# Designing a minibinder against 7,8-dihydroneopterin aldolase

The starting design is a helical minibinder of 94 residues that rests its first two helices against 7,8-dihydroneopterin aldolase, an enzyme of folate biosynthesis. All structures here are computed, and every effect on binding is judged from those models rather than measured.

Target sequence: MADRIELTGLECFGYHGVFEEEKRTGQPFIVDITCWLDSTPAAASDNVADTVHYGELAEMAHRIVTGPARDLIETVAAEIADTAMKEWPILHAVEVTIHKPLAPIGLAFADVAVVARRSRRKA

Starting design: GPETPGERIRRLIEEQPHTDLAMPRQWFRIVLDYMKAMQLLDIAVARGGESAASRARRREIIEQYIRDLEALAAASEGPSRELAEIMVAQAEEQ

Modelled complex:
Amino acid sequence: MADRIELTGLECFGYHGVFEEEKRTGQPFIVDITCWLDSTPAAASDNVADTVHYGELAEMAHRIVTGPARDLIETVAAEIADTAMKEWPILHAVEVTIHKPLAPIGLAFADVAVVARRSRRKA
Amino acid sequence: GPETPGERIRRLIEEQPHTDLAMPRQWFRIVLDYMKAMQLLDIAVARGGESAASRARRREIIEQYIRDLEALAAASEGPSRELAEIMVAQAEEQ
């Protein structure tokens, strides 16, 4: 029943990967984030303080993907999702997708992505 | 010790202005297109072998990448220009 904010196609160049070449050279990653929240307070107040500032959301995610290299993008997605839930208590849930279109699979493909989701337990 | 070429590229990427969406996105798209074209070619060569056609295609991919980066450098200033110029130099060594 929750409203949502969708951030789609955030372009991040990062160094995540299990192979040394990935950690040295880097590659493009693309991030999608969906946030579920009750948007009624913001709609009534017309005040950004009553919602998730999507510029701040984008900057947080970009900082994590362009920051310290991890072996697994699952770890990166989890970090973004956990950080979002901590920084914005208003969130009911968040879903983070990290696309790795250049994953070194050795087969032709369009894309591969991992998804991390976090939600609050109701009180 | 002195900054390695890889460390310099990483630093310059970090210095790209987040508020200039056209500049970071142009660089990002150029790199993505190049790396994907090369990845697909490498897969094809691994399956079917190297040929005169595959060598010509590889050269074409690199030349297009260089042209794109040179255009970006010409349209850029500061760290963004420096990054594009370094990447041109690296591509020309291939």

On binder helix 1, R10, I13 and H18 lie against the target's Y15, F13 and H62, respectively. Helix 2 crosses the target's strands, where binder R25 meets target E11, W27 meets F13, and F28 nestles among E11, C12, P28 and I30. Binder V31, L32 and M35 gather around target P28. Farther along, binder K36 and Q39 form hydrogen bonds to the backbone of the target loop spanning P101 to A110, while L40 and I43 rest on the same loop.

Each trial alters the parent sequence, meaning the best design so far, and is compared with it.

Trial 1. After Q39→F, how well does this binder bind? Prediction: Probably far less well than before. On helix 2, Q39 forms hydrogen bonds to the backbone of target L102 and A103. Phenylalanine touches both and reaches target F109, but its ring cannot make those bonds, and binder L32 loses contact with target L102. Extra packing seems a poor substitute for polar recognition of this loop.

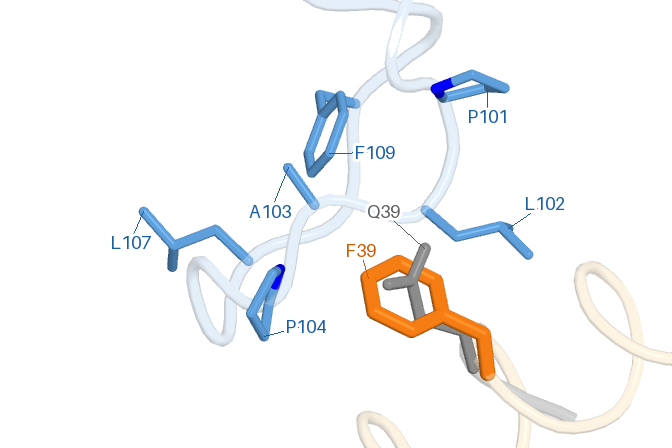
Q39→F beside target L102, A103 and F109, with the old side chain gray, the new one orange and the target's residues blue. Only one of the repeated predictions is pictured each time, with dashes for its possible hydrogen bonds; a bond that most other predictions lack is treated as absent in the text.

Trial 2. Do E14→D and F28→I together make this a weaker binder? Prediction: Yes, a much weaker one. On helix 1, E14 only grazes target T66, and the shorter aspartate makes no lasting contact. On helix 2, isoleucine keeps F28's contacts with target E11, C12 and P28 but exchanges I30 for F13. Losing the broad ring is a plausible cause, though the two changes are not separated.

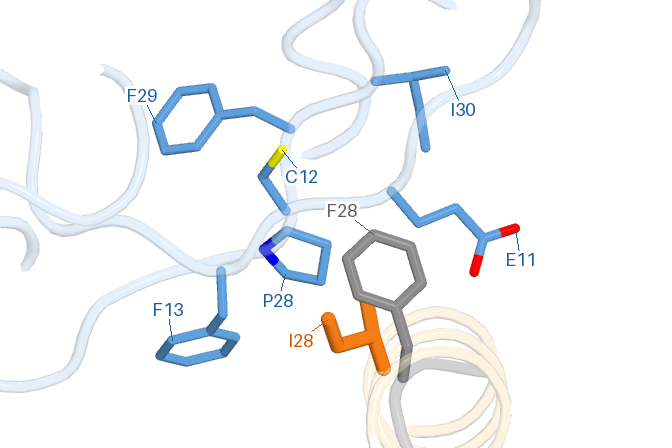
F28→I among target E11, C12, F13, P28 and I30.

Trial 3. What is the binding outcome of R10→F with I43→F? Prediction: A large reduction. Position 10 on helix 1 shifts from target Y15 to F13, while position 43 on helix 2 stays against target G106 and L107. Either rigid ring might fit awkwardly, but the contacts do not reveal which change is responsible.

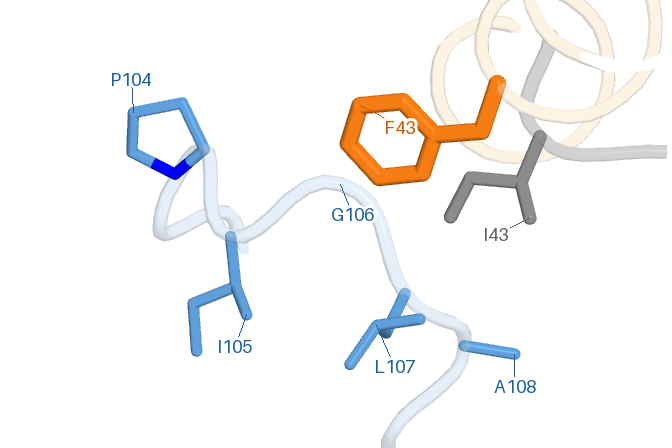
I43→F next to target G106, L107 and A108.

Trial 4. Would R25→Y with F28→I count as affinity maturation? Prediction: No, the pair erodes affinity. Binder R25 lies against target E11, whereas tyrosine finds no stable partner and removes a positive charge near that acidic residue. Binder I28 again touches target F13 in place of I30. Either loss on helix 2 could contribute.

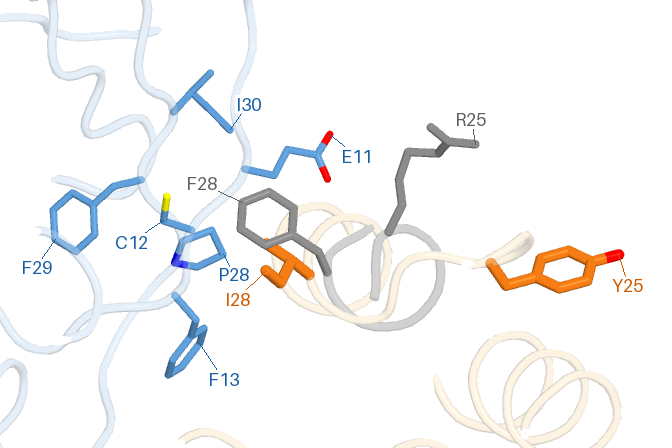
F28→I and R25→Y with target E11, F13, P28 and I30.

Trial 5. Does the I43→L variant bind better or worse than the parent sequence? Prediction: Neither, it is about the same. Leucine covers target G106 and L107 just as isoleucine does, suggesting that this part of the loop accepts either aliphatic shape. The change is not kept.

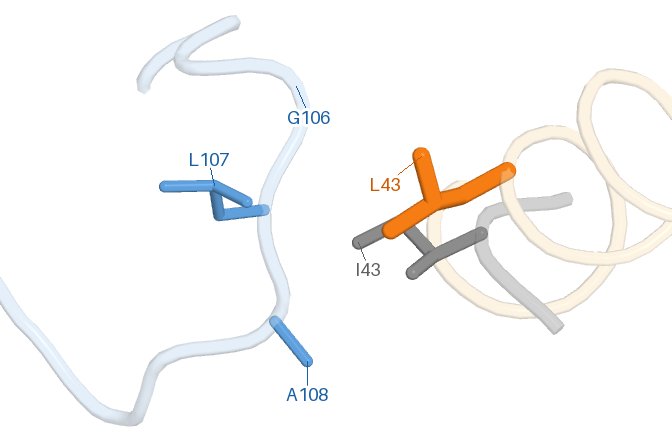
I43→L beside target G106, L107 and A108.

Trial 6. Imagine a binder that differs from the parent sequence only by R10→V and V31→L. How would its affinity compare? Prediction: Roughly unchanged. Binder position 10 leaves target Y15, position 31 on helix 2 leaves target P28, and both new side chains settle on target F13. These hydrophobic contacts may make up for the old ones. Neither change is carried forward.

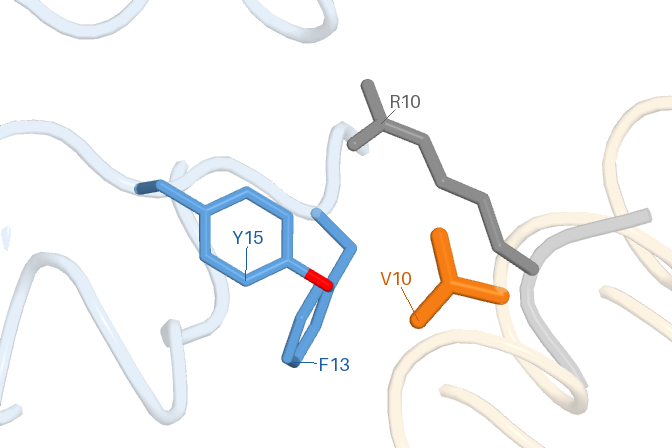
R10→V near target F13 and Y15, with the old binder laid onto the new pose.

Trial 7. With R10→Q and R25→M in place, how well does the design bind? Prediction: Probably less well than before. Glutamine preserves the contact with target Y15, but methionine only brushes target E11, where arginine sits more closely. That points tentatively to binder position 25, although each change removes a positive charge.

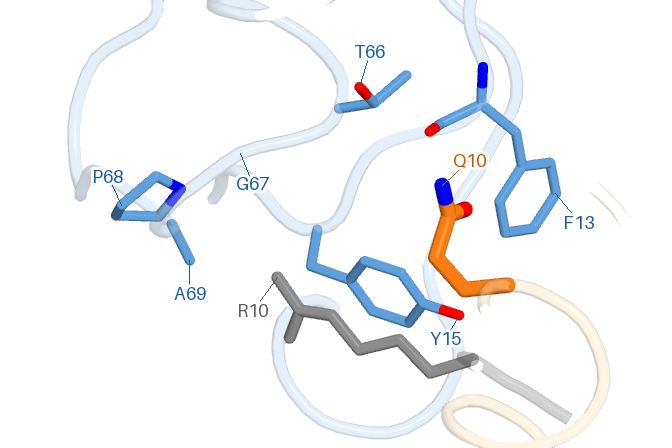
R10→Q with target F13, Y15 and T66.

Trial 8. Does I13→Y weaken binding to the target? Prediction: Yes, it gives a weaker binder. On helix 1, I13 rests on target F13. Tyrosine keeps that contact, adds a hydrogen bond to the same residue's backbone and reaches target T66. These gains do not explain the decline; perhaps the larger, more polar side chain is costly to accommodate.

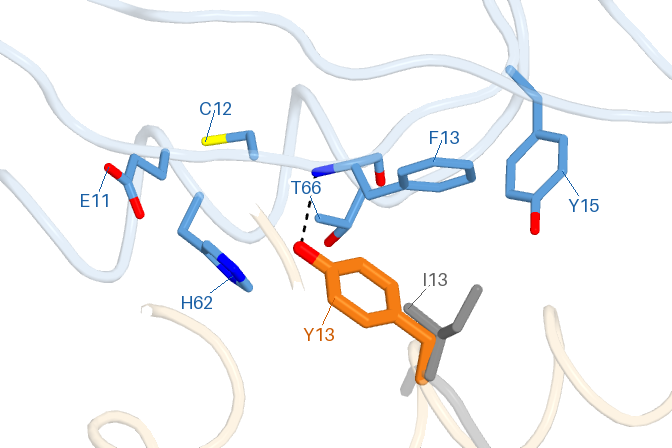
I13→Y among target F13, Y15, H62 and T66.

Trial 9. What does K36→F do to binding? Prediction: It brings a large reduction. From helix 2, K36 donates hydrogen bonds to the backbone of target P101 and F109 and lies along L102. With phenylalanine, the model cannot place the binder reliably, so new contacts cannot be read. The lysine's amino group, which a ring cannot replace, likely helps anchor the binder to the loop.

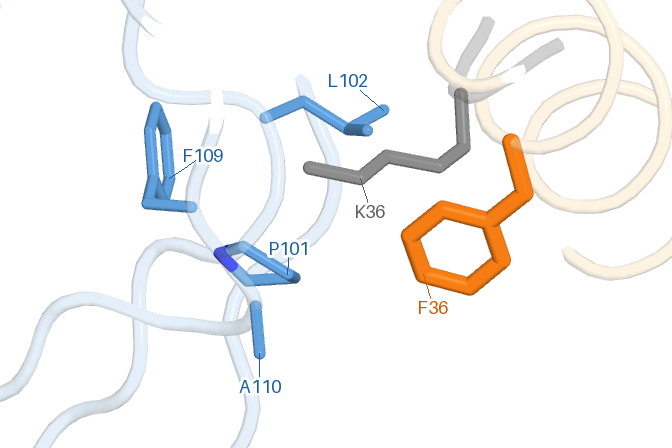
K36→F beside target P101, L102, F109 and A110.

Trial 10. Is F28→W an affinity-maturing change? Prediction: No, it erodes affinity severely. Binder F28 fits among target E11, C12, P28 and I30, but the tryptophan variant yields no trustworthy arrangement of the complex. The larger ring system may be too bulky for this patch of strands.

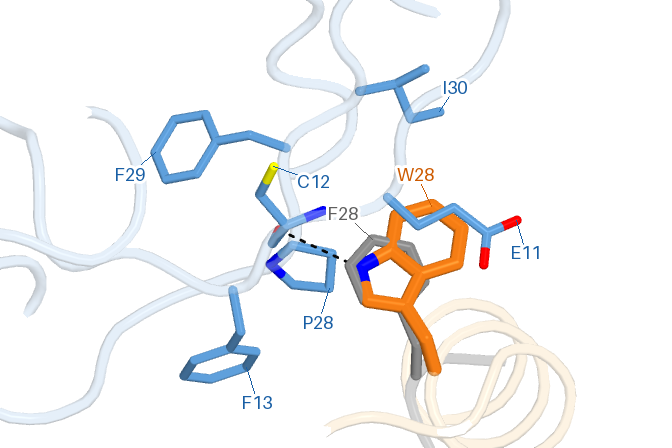
F28→W with target E11, C12, P28 and I30.

Trial 11. Suppose you are considering the M35→Y variant. Does it bind better or worse than the parent sequence? Prediction: Worse; binding drops steeply. On helix 2, M35 spans target Q27, P28 and L102, while tyrosine retains only L102. A stiff ring may be unable to follow a surface that suits a long, flexible side chain.

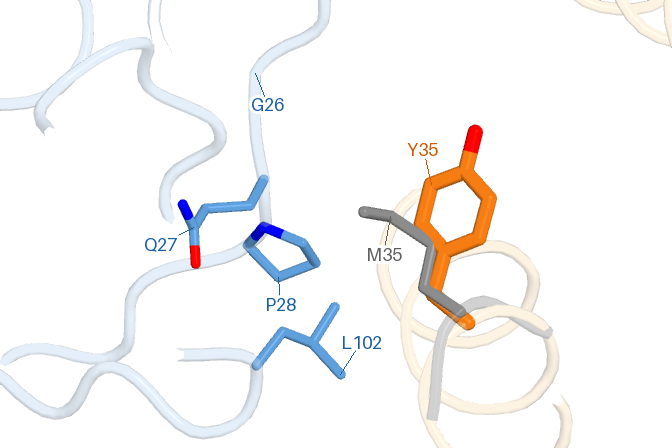
M35→Y near target G26, Q27, P28 and L102.

Trial 12. If P17→F is the only difference from the parent sequence, how does affinity compare? Prediction: It is higher. P17 on helix 1 has no persistent contact with the target, whereas phenylalanine reaches target H62. Binder R25 also gains a salt bridge to target E11. The ring contact and the charge pairing may both help, and this variant becomes the parent sequence.

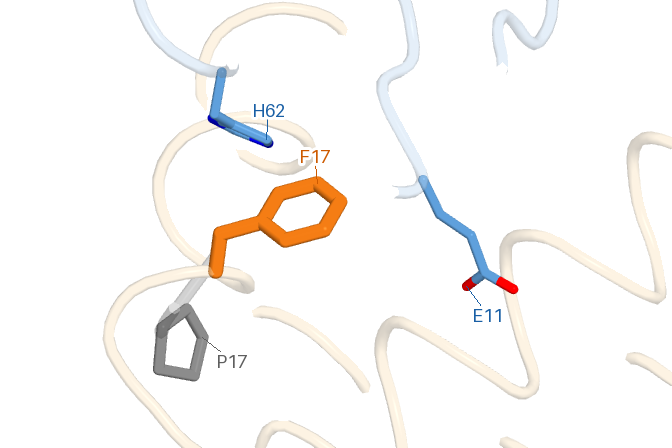
P17→F with target E11 and H62.

Trial 13. After F28→W in the parent sequence that now carries F17, how well does the binder bind? Prediction: Probably far less well. Tryptophan keeps the contacts of F28 and adds a hydrogen bond to the backbone of target C12. Elsewhere, binder F17 and H18 pick up target E59, and V31 closes on target P28 while M35 loses it. This rearrangement suggests that the bigger ring disturbs how the helices sit.

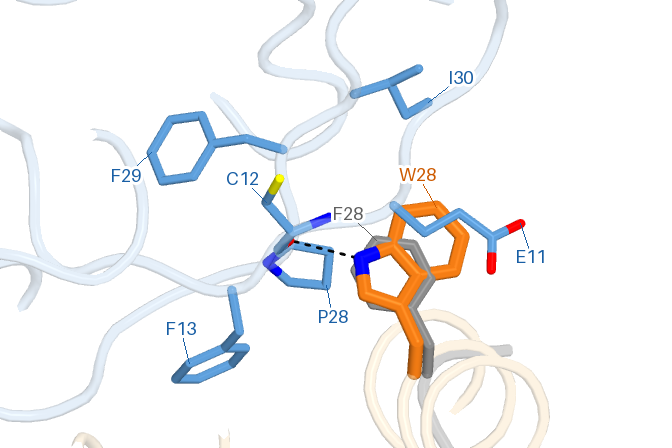
F28→W among target E11, C12, F13, P28 and I30.

Trial 14. Does F28→M make this a weaker binder? Prediction: Yes, far weaker. Like isoleucine, methionine touches target E11, C12, F13 and P28 but misses I30. The binder also loses R25's salt bridge to target E11, M35's contact with target P28, and a hydrogen bond that R47 makes to the backbone of target G106 in the parent sequence. With both slimmer and bulkier replacements faring badly, the site appears to need phenylalanine's particular shape.

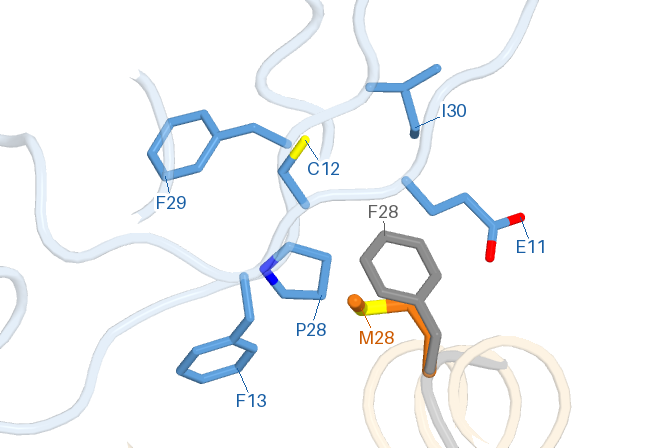
F28→M among target E11, C12, F13, P28 and I30.

Trial 15. What is the binding outcome of S80→T with Q90→E? Prediction: No meaningful shift. Both positions lie on binder helix 4 and make no regular contact with the target before or after, which probably explains why they matter little. The parent sequence stays as it is.

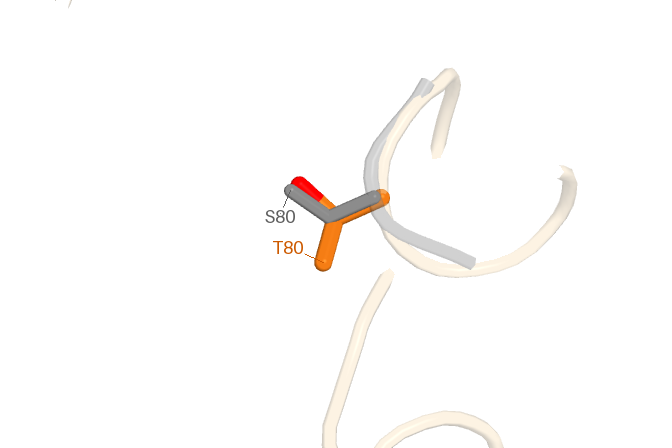
S80→T, with no target residue close enough to be drawn.

Trial 16. Would V31→S mature the binder's affinity? Prediction: No, it lowers affinity. In this parent sequence, V31 only skims target F13 and P28, and serine loses even that. Binder I13 comes off target F13 and R47 loses its bond to target G106, although R10 gains a hydrogen bond to target Y15. Since leucine is tolerated alongside R10→V, a nonpolar side chain here may support the surrounding packing.

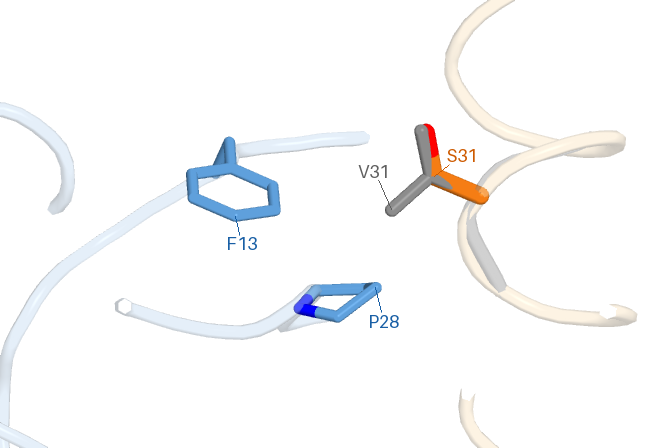
V31→S beside target F13 and P28.

Trial 17. Does the R25→N variant bind better or worse than the parent sequence? Prediction: Worse; binding drops. Arginine's salt bridge to target E11 gives way to a glancing contact from the short, neutral asparagine. Reach and positive charge both seem useful, in keeping with the paired trials that place tyrosine or methionine here.

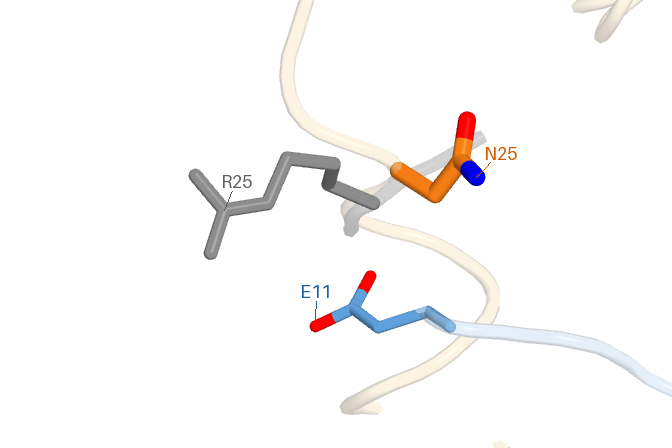
R25→N next to target E11.

Trial 18. Imagine the parent sequence with just P24→F and M35→R. How would its affinity compare? Prediction: Much higher. Early in helix 2, phenylalanine lies against target E11, where proline has no lasting contact. Arginine keeps methionine's contact with target L102 and trades packing on Q27 and P28 for a hydrogen bond to the backbone of G26. Binder R47 loses its bond to target G106. The added ring and the flexible hydrogen-bond donor could each help, but neither is tested alone. Both are carried forward.

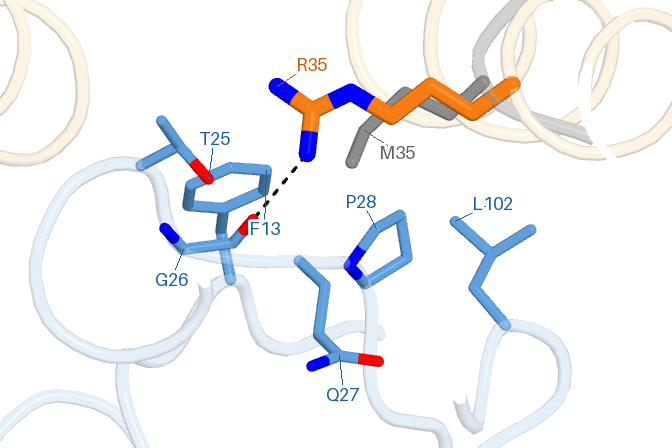
M35→R near target G26, Q27, P28 and L102.

The best design overall comes from trial 18 and carries P17→F, P24→F and M35→R. It is predicted to bind far better than the starting design, with a confidently modelled interface in which binder R25 and R29 both form salt bridges to target E11.

Final design: GPETPGERIRRLIEEQFHTDLAMFRQWFRIVLDYRKAMQLLDIAVARGGESAASRARRREIIEQYIRDLEALAAASEGPSRELAEIMVAQAEEQ

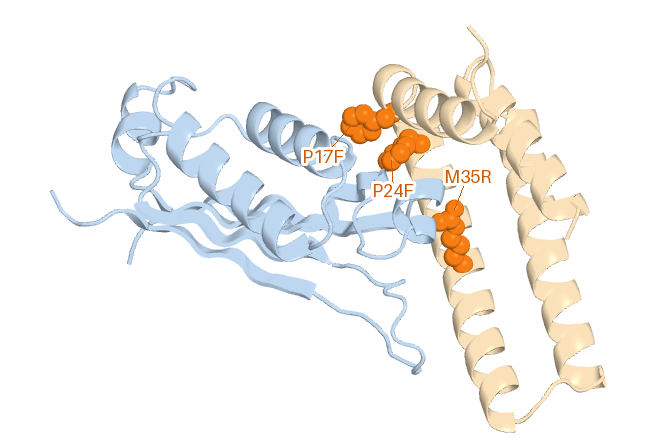
The whole final complex, with the target pale blue, the binder pale orange and the side chains that differ from the start as orange spheres.

For this target, the predictions favor a helix that packs across the strands and forms hydrogen bonds to the neighboring loop. On the binder, that means phenylalanine at 28, lysine at 36 and glutamine at 39, supported by arginine at 25 facing target E11. They also favor phenylalanine at 17 against target H62 and, as a pair, phenylalanine at 24 with arginine at 35. Aliphatic side chains suit binder positions 13, 31 and 43, with isoleucine and leucine about equal at 43.

The predictions argue against replacing binder F28, putting phenylalanine at 36 or 39, putting tyrosine at 13 or 35, removing the charge at 25, or placing serine at 31. Added contacts alone are a poor guide, since several variants gain packing or a hydrogen bond and are still predicted to bind less well.